Student: A tyrosine on one loop of this target, a DUF2262 domain-containing protein from Campylobacter, has binder side chains gathered all around it. What does the rest of the site look like? The binder is a 70-residue minibinder.

Target sequence: MTLKFGELEKVAVDDGFIWYAETGLKSENFGQVPFCLVSTDRADVDDETALLADRIASDIDQHIKEALVFLKDELRRGCFLSKDELSLLDVPVCELPFSSPQCTFYAGDKQWLMRFAEGELDICEPYGIGVIFEGEKPLCLENLELSSEC

Starting binder: MSEEELERGLEYLSMMLGAKLPEDAVEDLKERLKDGAESEKELKEIVMQVVKKFDIMLKSKHKKRHGLNQ

A model of the two together, with the target as the first chain:
């Protein structure tokens, strides 16, 4: 699969496929950014998801900054952090305590995940913290550790 | 599975999931590599199965937006 930003390698996996950039994307501020698309029910990525992934990849640093601003605002608004942890957010955007950003798209879905695999907050254990985007807009914070007990 | 094979598999996995690997992803990789890989291509395919399972798990957690106090 070839996008405007580069070529994605396709791998058959259980119940579908994964397309990934072998070396990821290059971010000026964050280094290597893992970048992949996954499917469970189709052999190819639909044009809409491919176009979206290409748009995000073409301006990756801007979308990471938007995700970080959104994370900061949502974490301040909610009851996720202690008072001491909230003070860690009083820094410039590029110094926020979240790192190792990565992107995952889901074939046939307008929503995709930007995951910060590492962070200095308790909420980042063990999977990091995510921002769900719809198209190019941040939609909600995703606490990747939270799950239903049932 | 050889130690060298596991080390290479963990290296690929960390490139996809980050240097701080989730323990459940590491254990999944070890289970899938218990009988070894016949080639570098097969090793990468095994790693990508772990990556996909992890990504689908993350999407499943998102779908469970059933109101943890929301």
């Amino acid at each position: 699969m070839t996008l405007k930003f580069g070529e994605l390698e396709k791998v058959a996996v259980d119940d579908g496929f994964i397309w990934y950039a072998e070396t990821g994307l290059k971010s000026e501020n964050f280094g290597q950014v893992p970048f992949c698309l996954v499917s469970t029910d189709r052999a190819d990525v639909d044009d809409e998801t491919a176009l979206l992934a290409d748009r995000i990849a073409s301006d990756i640093d801007q979308h990471i900054k938007e995700a970080l601003v959104f994370l900061k605002d949502e974490l301040r608004r909610g009851c996720f952090l202690s008072k001491d942890e909230l003070s860690l957010l009083d820094v410039p955007v590029c110094e926020l305590p979240f790192s190792s950003p990565q992107c995952t798209f889901y074939a046939g879905d307008k929503q995709w995940l930007m995951r910060f695999a590492e962070g200095e907050l308790d909420i980042c254990e063990p999977y990091g913290i995510g921002v769900i985007f719809e198209g190019e807009k941040p939609l909600c914070l995703e606490n990747l550790e939270l799950s239903s007990e049932c | 599975m050889s130690e060298e094979e596991l080390e290479r598999g963990l290296e690929y996995l960390s490139m996809m999931l980050g240097a701080k690997l989730p323990e459940d992803a590491v254990e999944d990789l070890k289970e899938r590599l218990k009988d070894g890989a016949e080639s570098e291509k097969e090793l990468k395919e095994i790693v990508m199965q772990v990556v996909k399972k992890f990504d689908i798990m993350l999407k499943s957690k998102h779908k469970k937006r059933h109101g943890l106090n929301q």

Tutor: That is target Tyr127, touched by binder Pro22, Asp24, Phe54 and Met57. The binder's third helix lies across the target's strands, among loops rich in acidic residues, and its first helix adds backbone hydrogen bonds. All structures and changes in binding here are computed, not measured. Each variant is compared with the reference, meaning the best design so far.

Student: Which way does binding move with K20E/H62R?

Tutor: Downward: predicted binding deteriorates. Binder Lys20 forms a salt bridge with target Glu125; Glu20 loses it and puts a negative charge beside target Glu118. Binder Arg62 trades histidine's hydrogen bonds to target Gln111 and Glu142 for a salt bridge with the latter. The charge reversal is a plausible cost, but neither replacement is isolated.

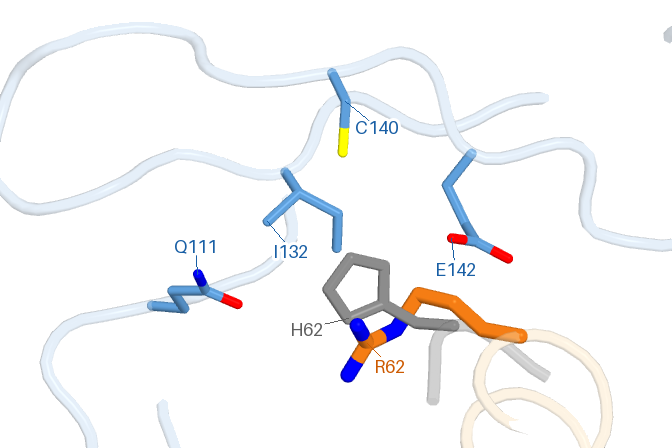
H62R near target Gln111, Ile132 and Glu142, with the old side chain gray, the new one orange and target residues blue. Here and below, any dashes link polar atoms that lie close in one sampled model; only those that persist from model to model count as bonds in the text.

Student: True or false: D24E/R65E makes a weaker binder.

Tutor: True, it is predicted to be weaker. Binder Asp24's hydrogen bond and packing with target Tyr127 disappear, and Glu24 sits near target Glu149. Binder Arg65 has no lasting contact, whereas Glu65 approaches target Glu142. Both new carboxylates face like charges, which suggests repulsion.

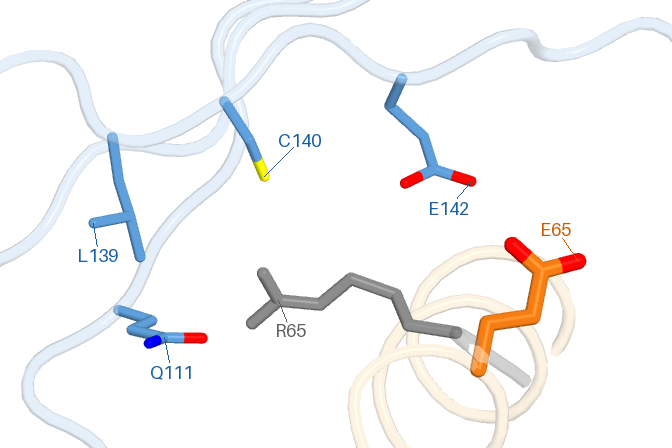
R65E beside target Gln111, Leu139 and Glu142.

Student: If the binder carried F54D/H62A, would binding get stronger?

Tutor: No, it is expected to weaken instead. Binder Phe54 rests against target Arg115 and Tyr127, while Asp54 finds no stable partner. Binder Ala62 only grazes target Glu142, giving up histidine's hydrogen bonds and its contact with target Ile132. The binder also shifts, perhaps because both supports go at once.

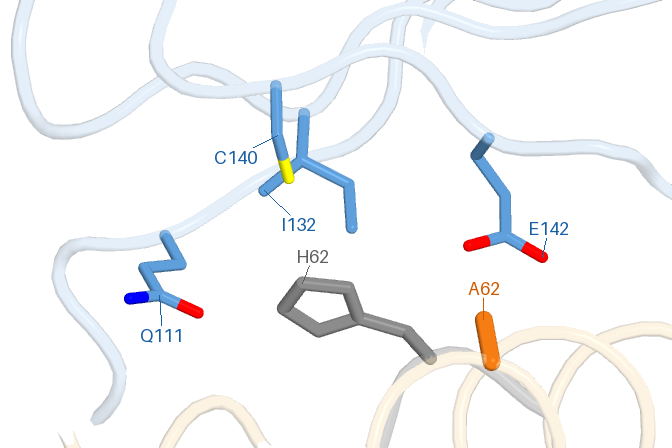
H62A with target Gln111, Ile132 and Glu142.

Student: In the model, does M15H/M16I tighten or loosen the complex?

Tutor: It loosens the modelled complex. Binder position 15 hardly reaches the target with either side chain. Binder Met16 lies against target Tyr20, and the shorter, branched isoleucine loses that contact, keeping the backbone hydrogen bond to target Gln102. The binder moves, and its Arg32 loses a salt bridge to target Asp14.

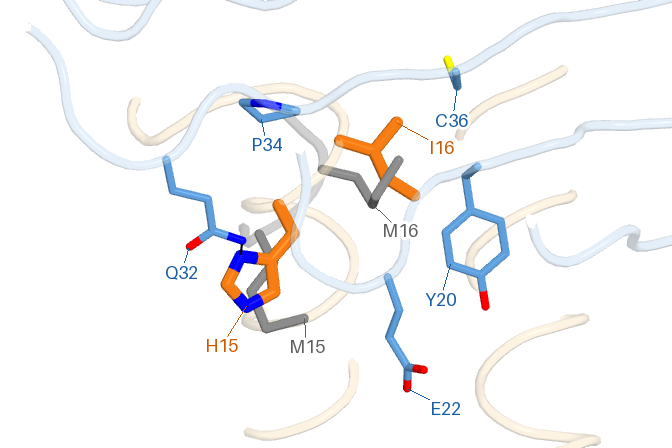
M15H/M16I among target Tyr20, Glu22, Gln32 and Pro34.

Student: Where does P22I/F54Y belong: stronger binder, weaker binder or no change?

Tutor: Weaker binder, by prediction. Binder Ile22 touches target Tyr127 as proline does, but binder Tyr54 fails to keep phenylalanine's contacts with target Arg115 and Tyr127. The added hydroxyl may fit poorly, or losing proline may relax the loop. The starting design is still the reference.

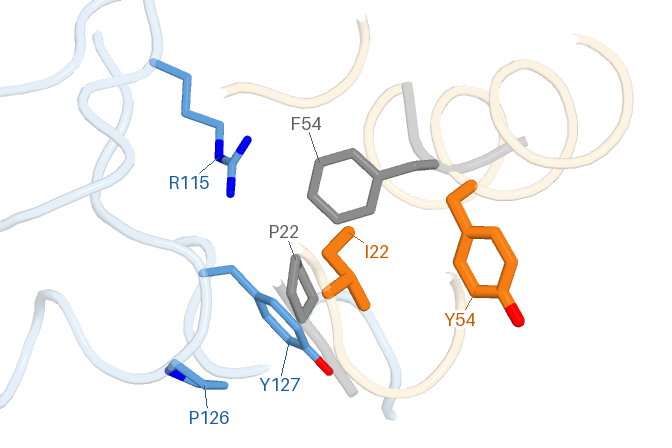
P22I/F54Y around target Arg115, Pro126 and Tyr127.

Student: In which direction does D55H/I56Q take binding?

Tutor: Upward: predicted binding improves. Binder His55 keeps aspartate's packing against target Thr104 and the backbone hydrogen bond to target Tyr106, and adds a hydrogen bond to that threonine. Binder Gln56 only brushes the surface, whereas Ile56 leans on target Val38 and Thr40. Removing a charge from against the strands may help, though the credit cannot be divided. Both replacements enter the reference.

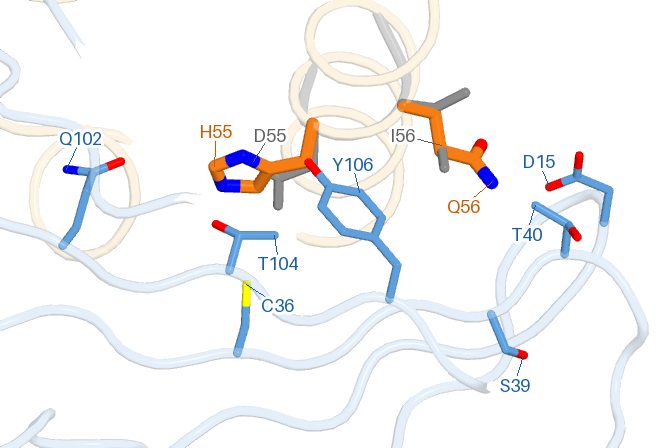
D55H/I56Q with target Ser39, Thr40, Thr104 and Tyr106.

Student: True or false: H55Y weakens binding.

Tutor: False; predicted binding barely shifts. Binder Tyr55 reaches target Cys36 and Leu113, and its side chain hydrogen-bonds to target Gln102 instead of Thr104. The broader contact brings no clear gain, so His55 stays.

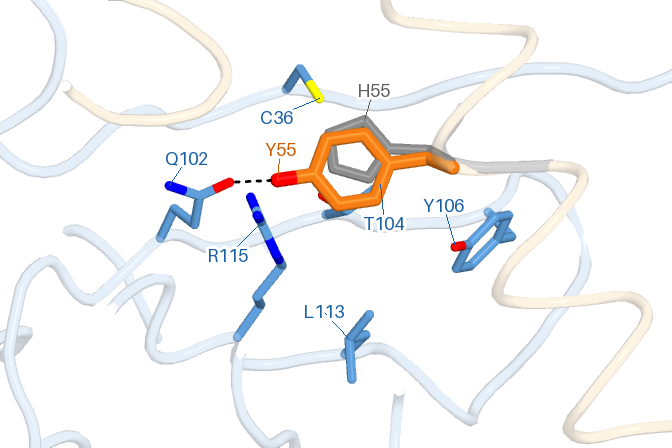
H55Y among target Cys36, Gln102, Thr104 and Leu113.

Student: Would F54E/K59V make binding stronger?

Tutor: No, predicted binding weakens greatly. The variant removes binder Phe54's ring from target Arg115 and Tyr127, along with binder Lys59, which lies along target Tyr106 and pairs with target Asp109. The model cannot place this binder reliably, so its new contacts are unknown.

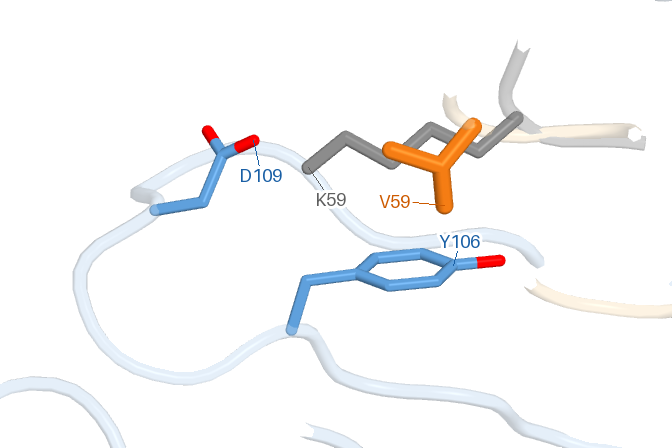
K59V with target Tyr106 and Asp109.

Student: Does L17W/K59V tighten or loosen the complex?

Tutor: It loosens the modelled complex a great deal. Binder Trp17 retains leucine's backbone hydrogen bonds to target Gln102 and Arg115 and adds packing against that arginine, which binder Phe54 stops touching. Binder Val59 still meets target Tyr106 but cannot form the salt bridge to target Asp109. Crowding by tryptophan and the missing charge could both contribute.

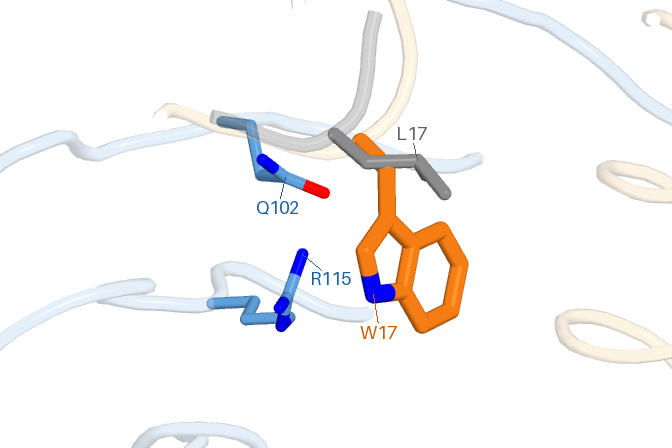
L17W beside target Gln102 and Arg115.

Student: How would you sort D24E alone: stronger, weaker or no change?

Tutor: No change to speak of in the prediction. Binder Glu24 keeps aspartate's hydrogen bond and packing with target Tyr127, so the longer side chain seems tolerable here. That casts suspicion on R65E in the earlier pair, although the reference differs. Asp24 stays.

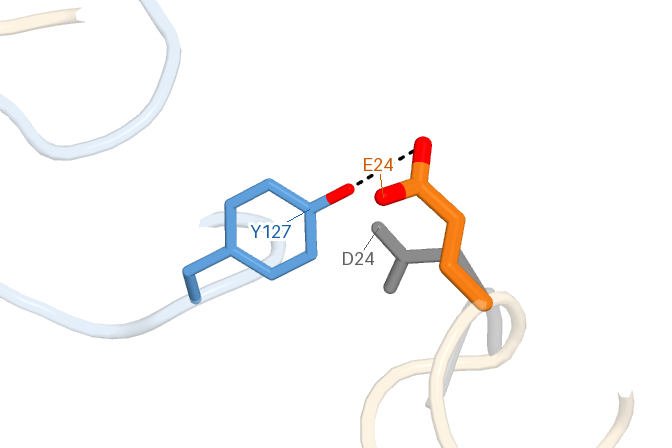
D24E next to target Tyr127.

Student: Which way does binding go with L58E/K59N?

Tutor: Sharply downward, in the prediction. Binder Glu58 still touches target Leu144, but sets a charge where leucine offers a nonpolar partner. Binder Asn59 keeps contact with target Tyr106 and loses the salt bridge to target Asp109. Binder Lys63 picks up that aspartate, apparently without making up the loss.

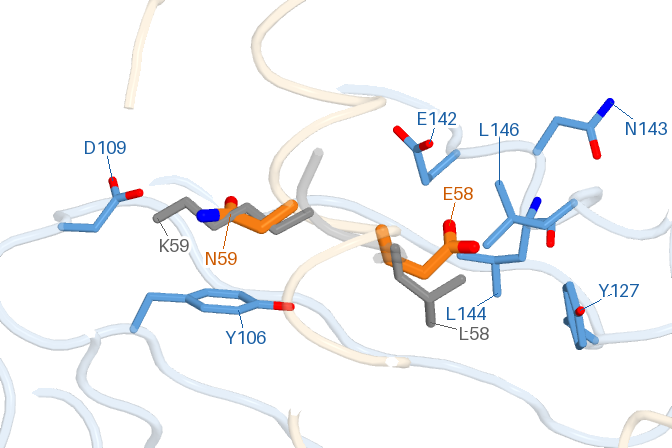
L58E/K59N with target Tyr106, Asp109 and Leu144.

Student: True or false: K30E/H62R gives a weaker binder.

Tutor: False, it is predicted to be stronger. Binder position 30 makes no persistent target contact either way. Binder Arg62 keeps the packing against target Ile132 and Glu142, exchanging histidine's hydrogen bonds for a salt bridge with target Asp109, and binder Leu58 gains contact with target Tyr127. Arginine plausibly suits this acidic patch, but it also appears in the unfavorable pair with K20E and is not isolated here. Both replacements are carried forward.

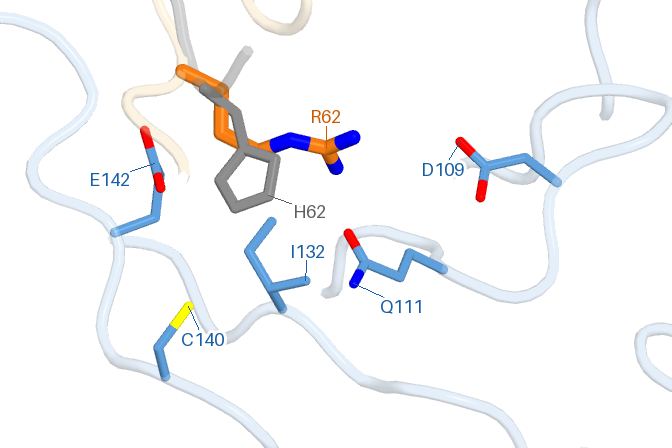
H62R among target Asp109, Gln111, Ile132 and Glu142.

Student: If the binder carried K52A, would it bind more strongly?

Tutor: Yes, binding is expected to get stronger. Binder Lys52 lies against target Val13, Gly16 and Val38, with a salt bridge to target Asp15 and a hydrogen bond to the backbone of target Ser39. Ala52 simply nestles against target Val13 and Ile18. A small nonpolar side chain may let the helix settle better: binder Gln49 gains a hydrogen bond to the backbone of target Asp14, and binder Gln56 now meets target Thr40. Ala52 joins the reference.

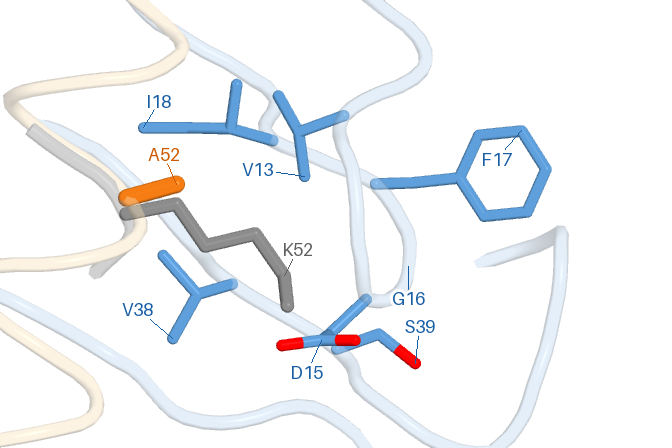
K52A with target Val13, Asp15, Ile18 and Val38.

Student: Is the complex tighter or looser with L17Q/K44Y?

Tutor: Much looser, as modelled. Binder Gln17 adds a side-chain hydrogen bond to target Arg115 but loses leucine's backbone bond to target Gln102. Binder Tyr44 rests against target Glu9, giving up lysine's salt bridge with target Glu22. Either loss could matter.

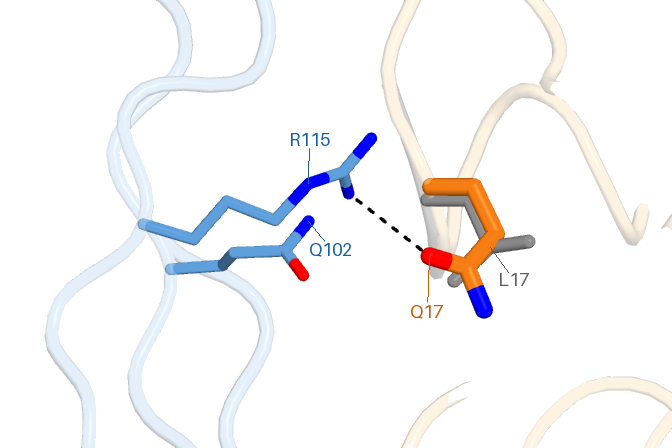
L17Q beside target Gln102 and Arg115.

Student: Stronger, weaker or no change for A19H/Q49A?

Tutor: Essentially no predicted change. Binder residue 19 only skims target Glu118, as alanine or histidine. Binder Ala49 keeps contact with target Val13 while losing glutamine's hydrogen bond to the backbone of target Asp14, which suggests that bond is dispensable. Neither replacement is kept.

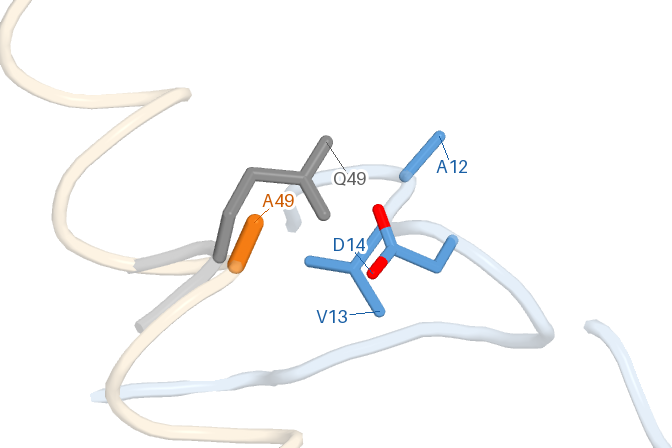
Q49A near target Ala12, Val13 and Asp14.

Student: What direction does binding take with M16F/L58R?

Tutor: Downward: computed binding deteriorates. Binder Phe16 preserves methionine's contact with target Tyr20. Binder Arg58 stays against target Leu144 but loses leucine's contact with target Tyr127, and binder Lys20 lets go of target Glu118. A charge may be unwelcome at binder position 58, though the phenylalanine could share the blame.

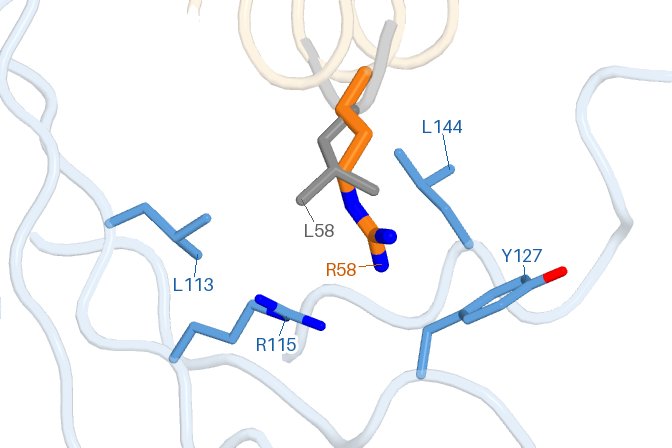
L58R among target Leu113, Arg115, Tyr127 and Leu144.

Student: True or false: E45Y/L58E weakens binding.

Tutor: True, and the predicted loss is large. Binder Tyr45 touches target Val11, as glutamate does. Binder Glu58 gains a hydrogen bond to target Tyr106, but leaves target Tyr127 and sits near the like charge of target Glu142. Binder Asp24 and Phe54 also lose their packing against Tyr127. Each variant with a charge at position 58 fares poorly, though always with a second replacement present.

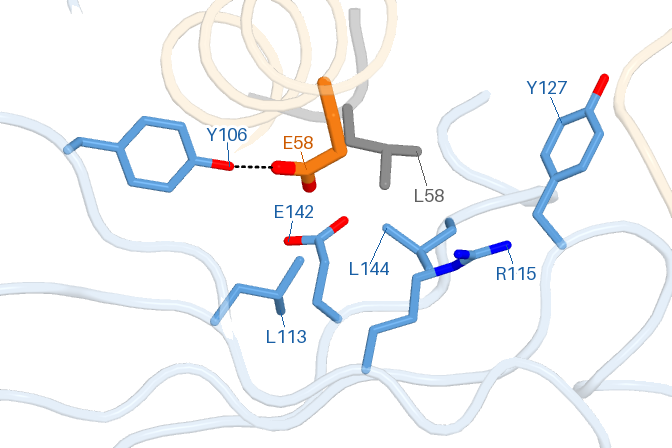
L58E with target Tyr106, Tyr127, Glu142 and Leu144.

Student: Would L17A strengthen binding?

Tutor: No, it is predicted to weaken it. Binder Ala17 keeps the backbone hydrogen bond to target Arg115 but loses the one to target Gln102. Binder Lys20 also parts from target Glu118, and binder Asp24 loses its hydrogen bond to target Tyr127. Since Leu17 bonds through its backbone, its side chain probably helps by holding this stretch of the binder in position.

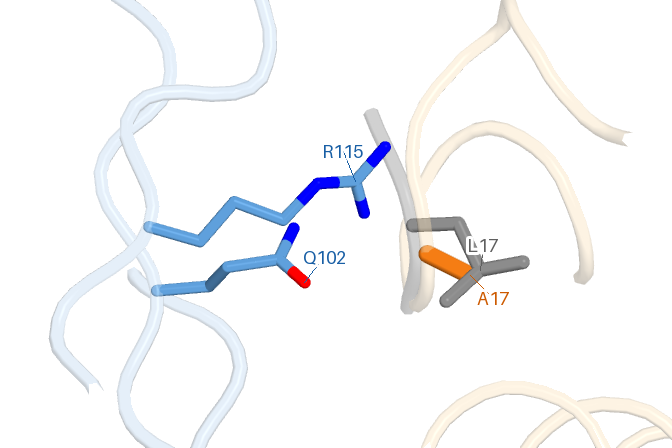
L17A beside target Gln102 and Arg115.

Student: Does A25V/H55L tighten or loosen the complex?

Tutor: Neither; modelled binding is about the same. Binder position 25 has no regular target partner before or after. Binder Leu55 loses histidine's hydrogen bond to target Thr104 but fits against target Cys36, Val38 and Thr104, keeping the backbone bond to target Tyr106. Nonpolar packing may compensate for the polar contact. The reference stands.

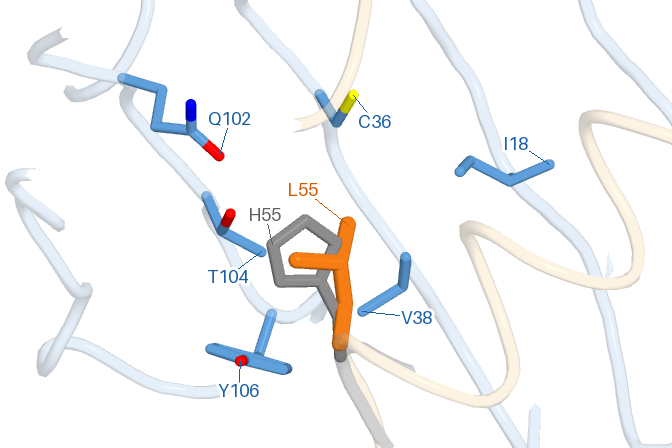
H55L among target Cys36, Val38, Thr104 and Tyr106.

Student: Which design comes out best overall?

Tutor: The one carrying K30E/K52A/D55H/I56Q/H62R, which is predicted to bind far better than the start and has a confidently modelled interface. In that complex, binder Arg62 rests against target Ile132 and Glu142 without the salt bridge to target Asp109, while binder Arg65 pairs with target Glu142.

Its sequence: MSEEELERGLEYLSMMLGAKLPEDAVEDLEERLKDGAESEKELKEIVMQVVAKFHQMLKSKRKKRHGLNQ

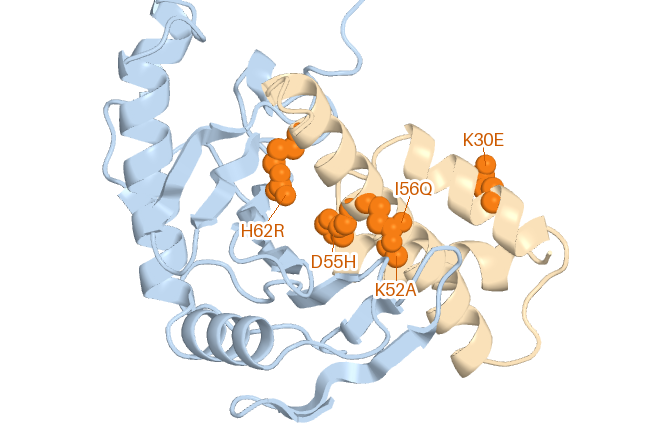
The whole final complex, with the target pale blue, the binder pale orange and side chains that differ from the start as orange spheres.

Student: So what does this target want from a binder?

Tutor: The predictions favor a nonpolar center with positive charges around it. Binder Phe54 and Leu58 cover target Tyr127 and its surroundings, while binder Met16, Met48 and Val51 cover the patch formed by target Val11, Ile18 and Tyr20. Binder Lys20, Lys44, Lys59 and Arg65 pair with target Glu125, Glu22, Asp109 and Glu142, respectively.

The clearest preferences come from single replacements in the binder: alanine over lysine at 52, and leucine over alanine at 17, where the backbone bonds to the target. Position 55 accepts histidine, tyrosine or apparently leucine, position 24 takes either acidic residue, and position 62 seems to suit a side chain long enough to reach target Ile132, such as arginine.

The predictions disfavor new carboxylates beside the target's glutamates, charges at binder position 58, more polar substitutes for Phe54 and removal of the salt-bridging lysines. Those warnings rest on paired replacements, so each is less certain for any single position.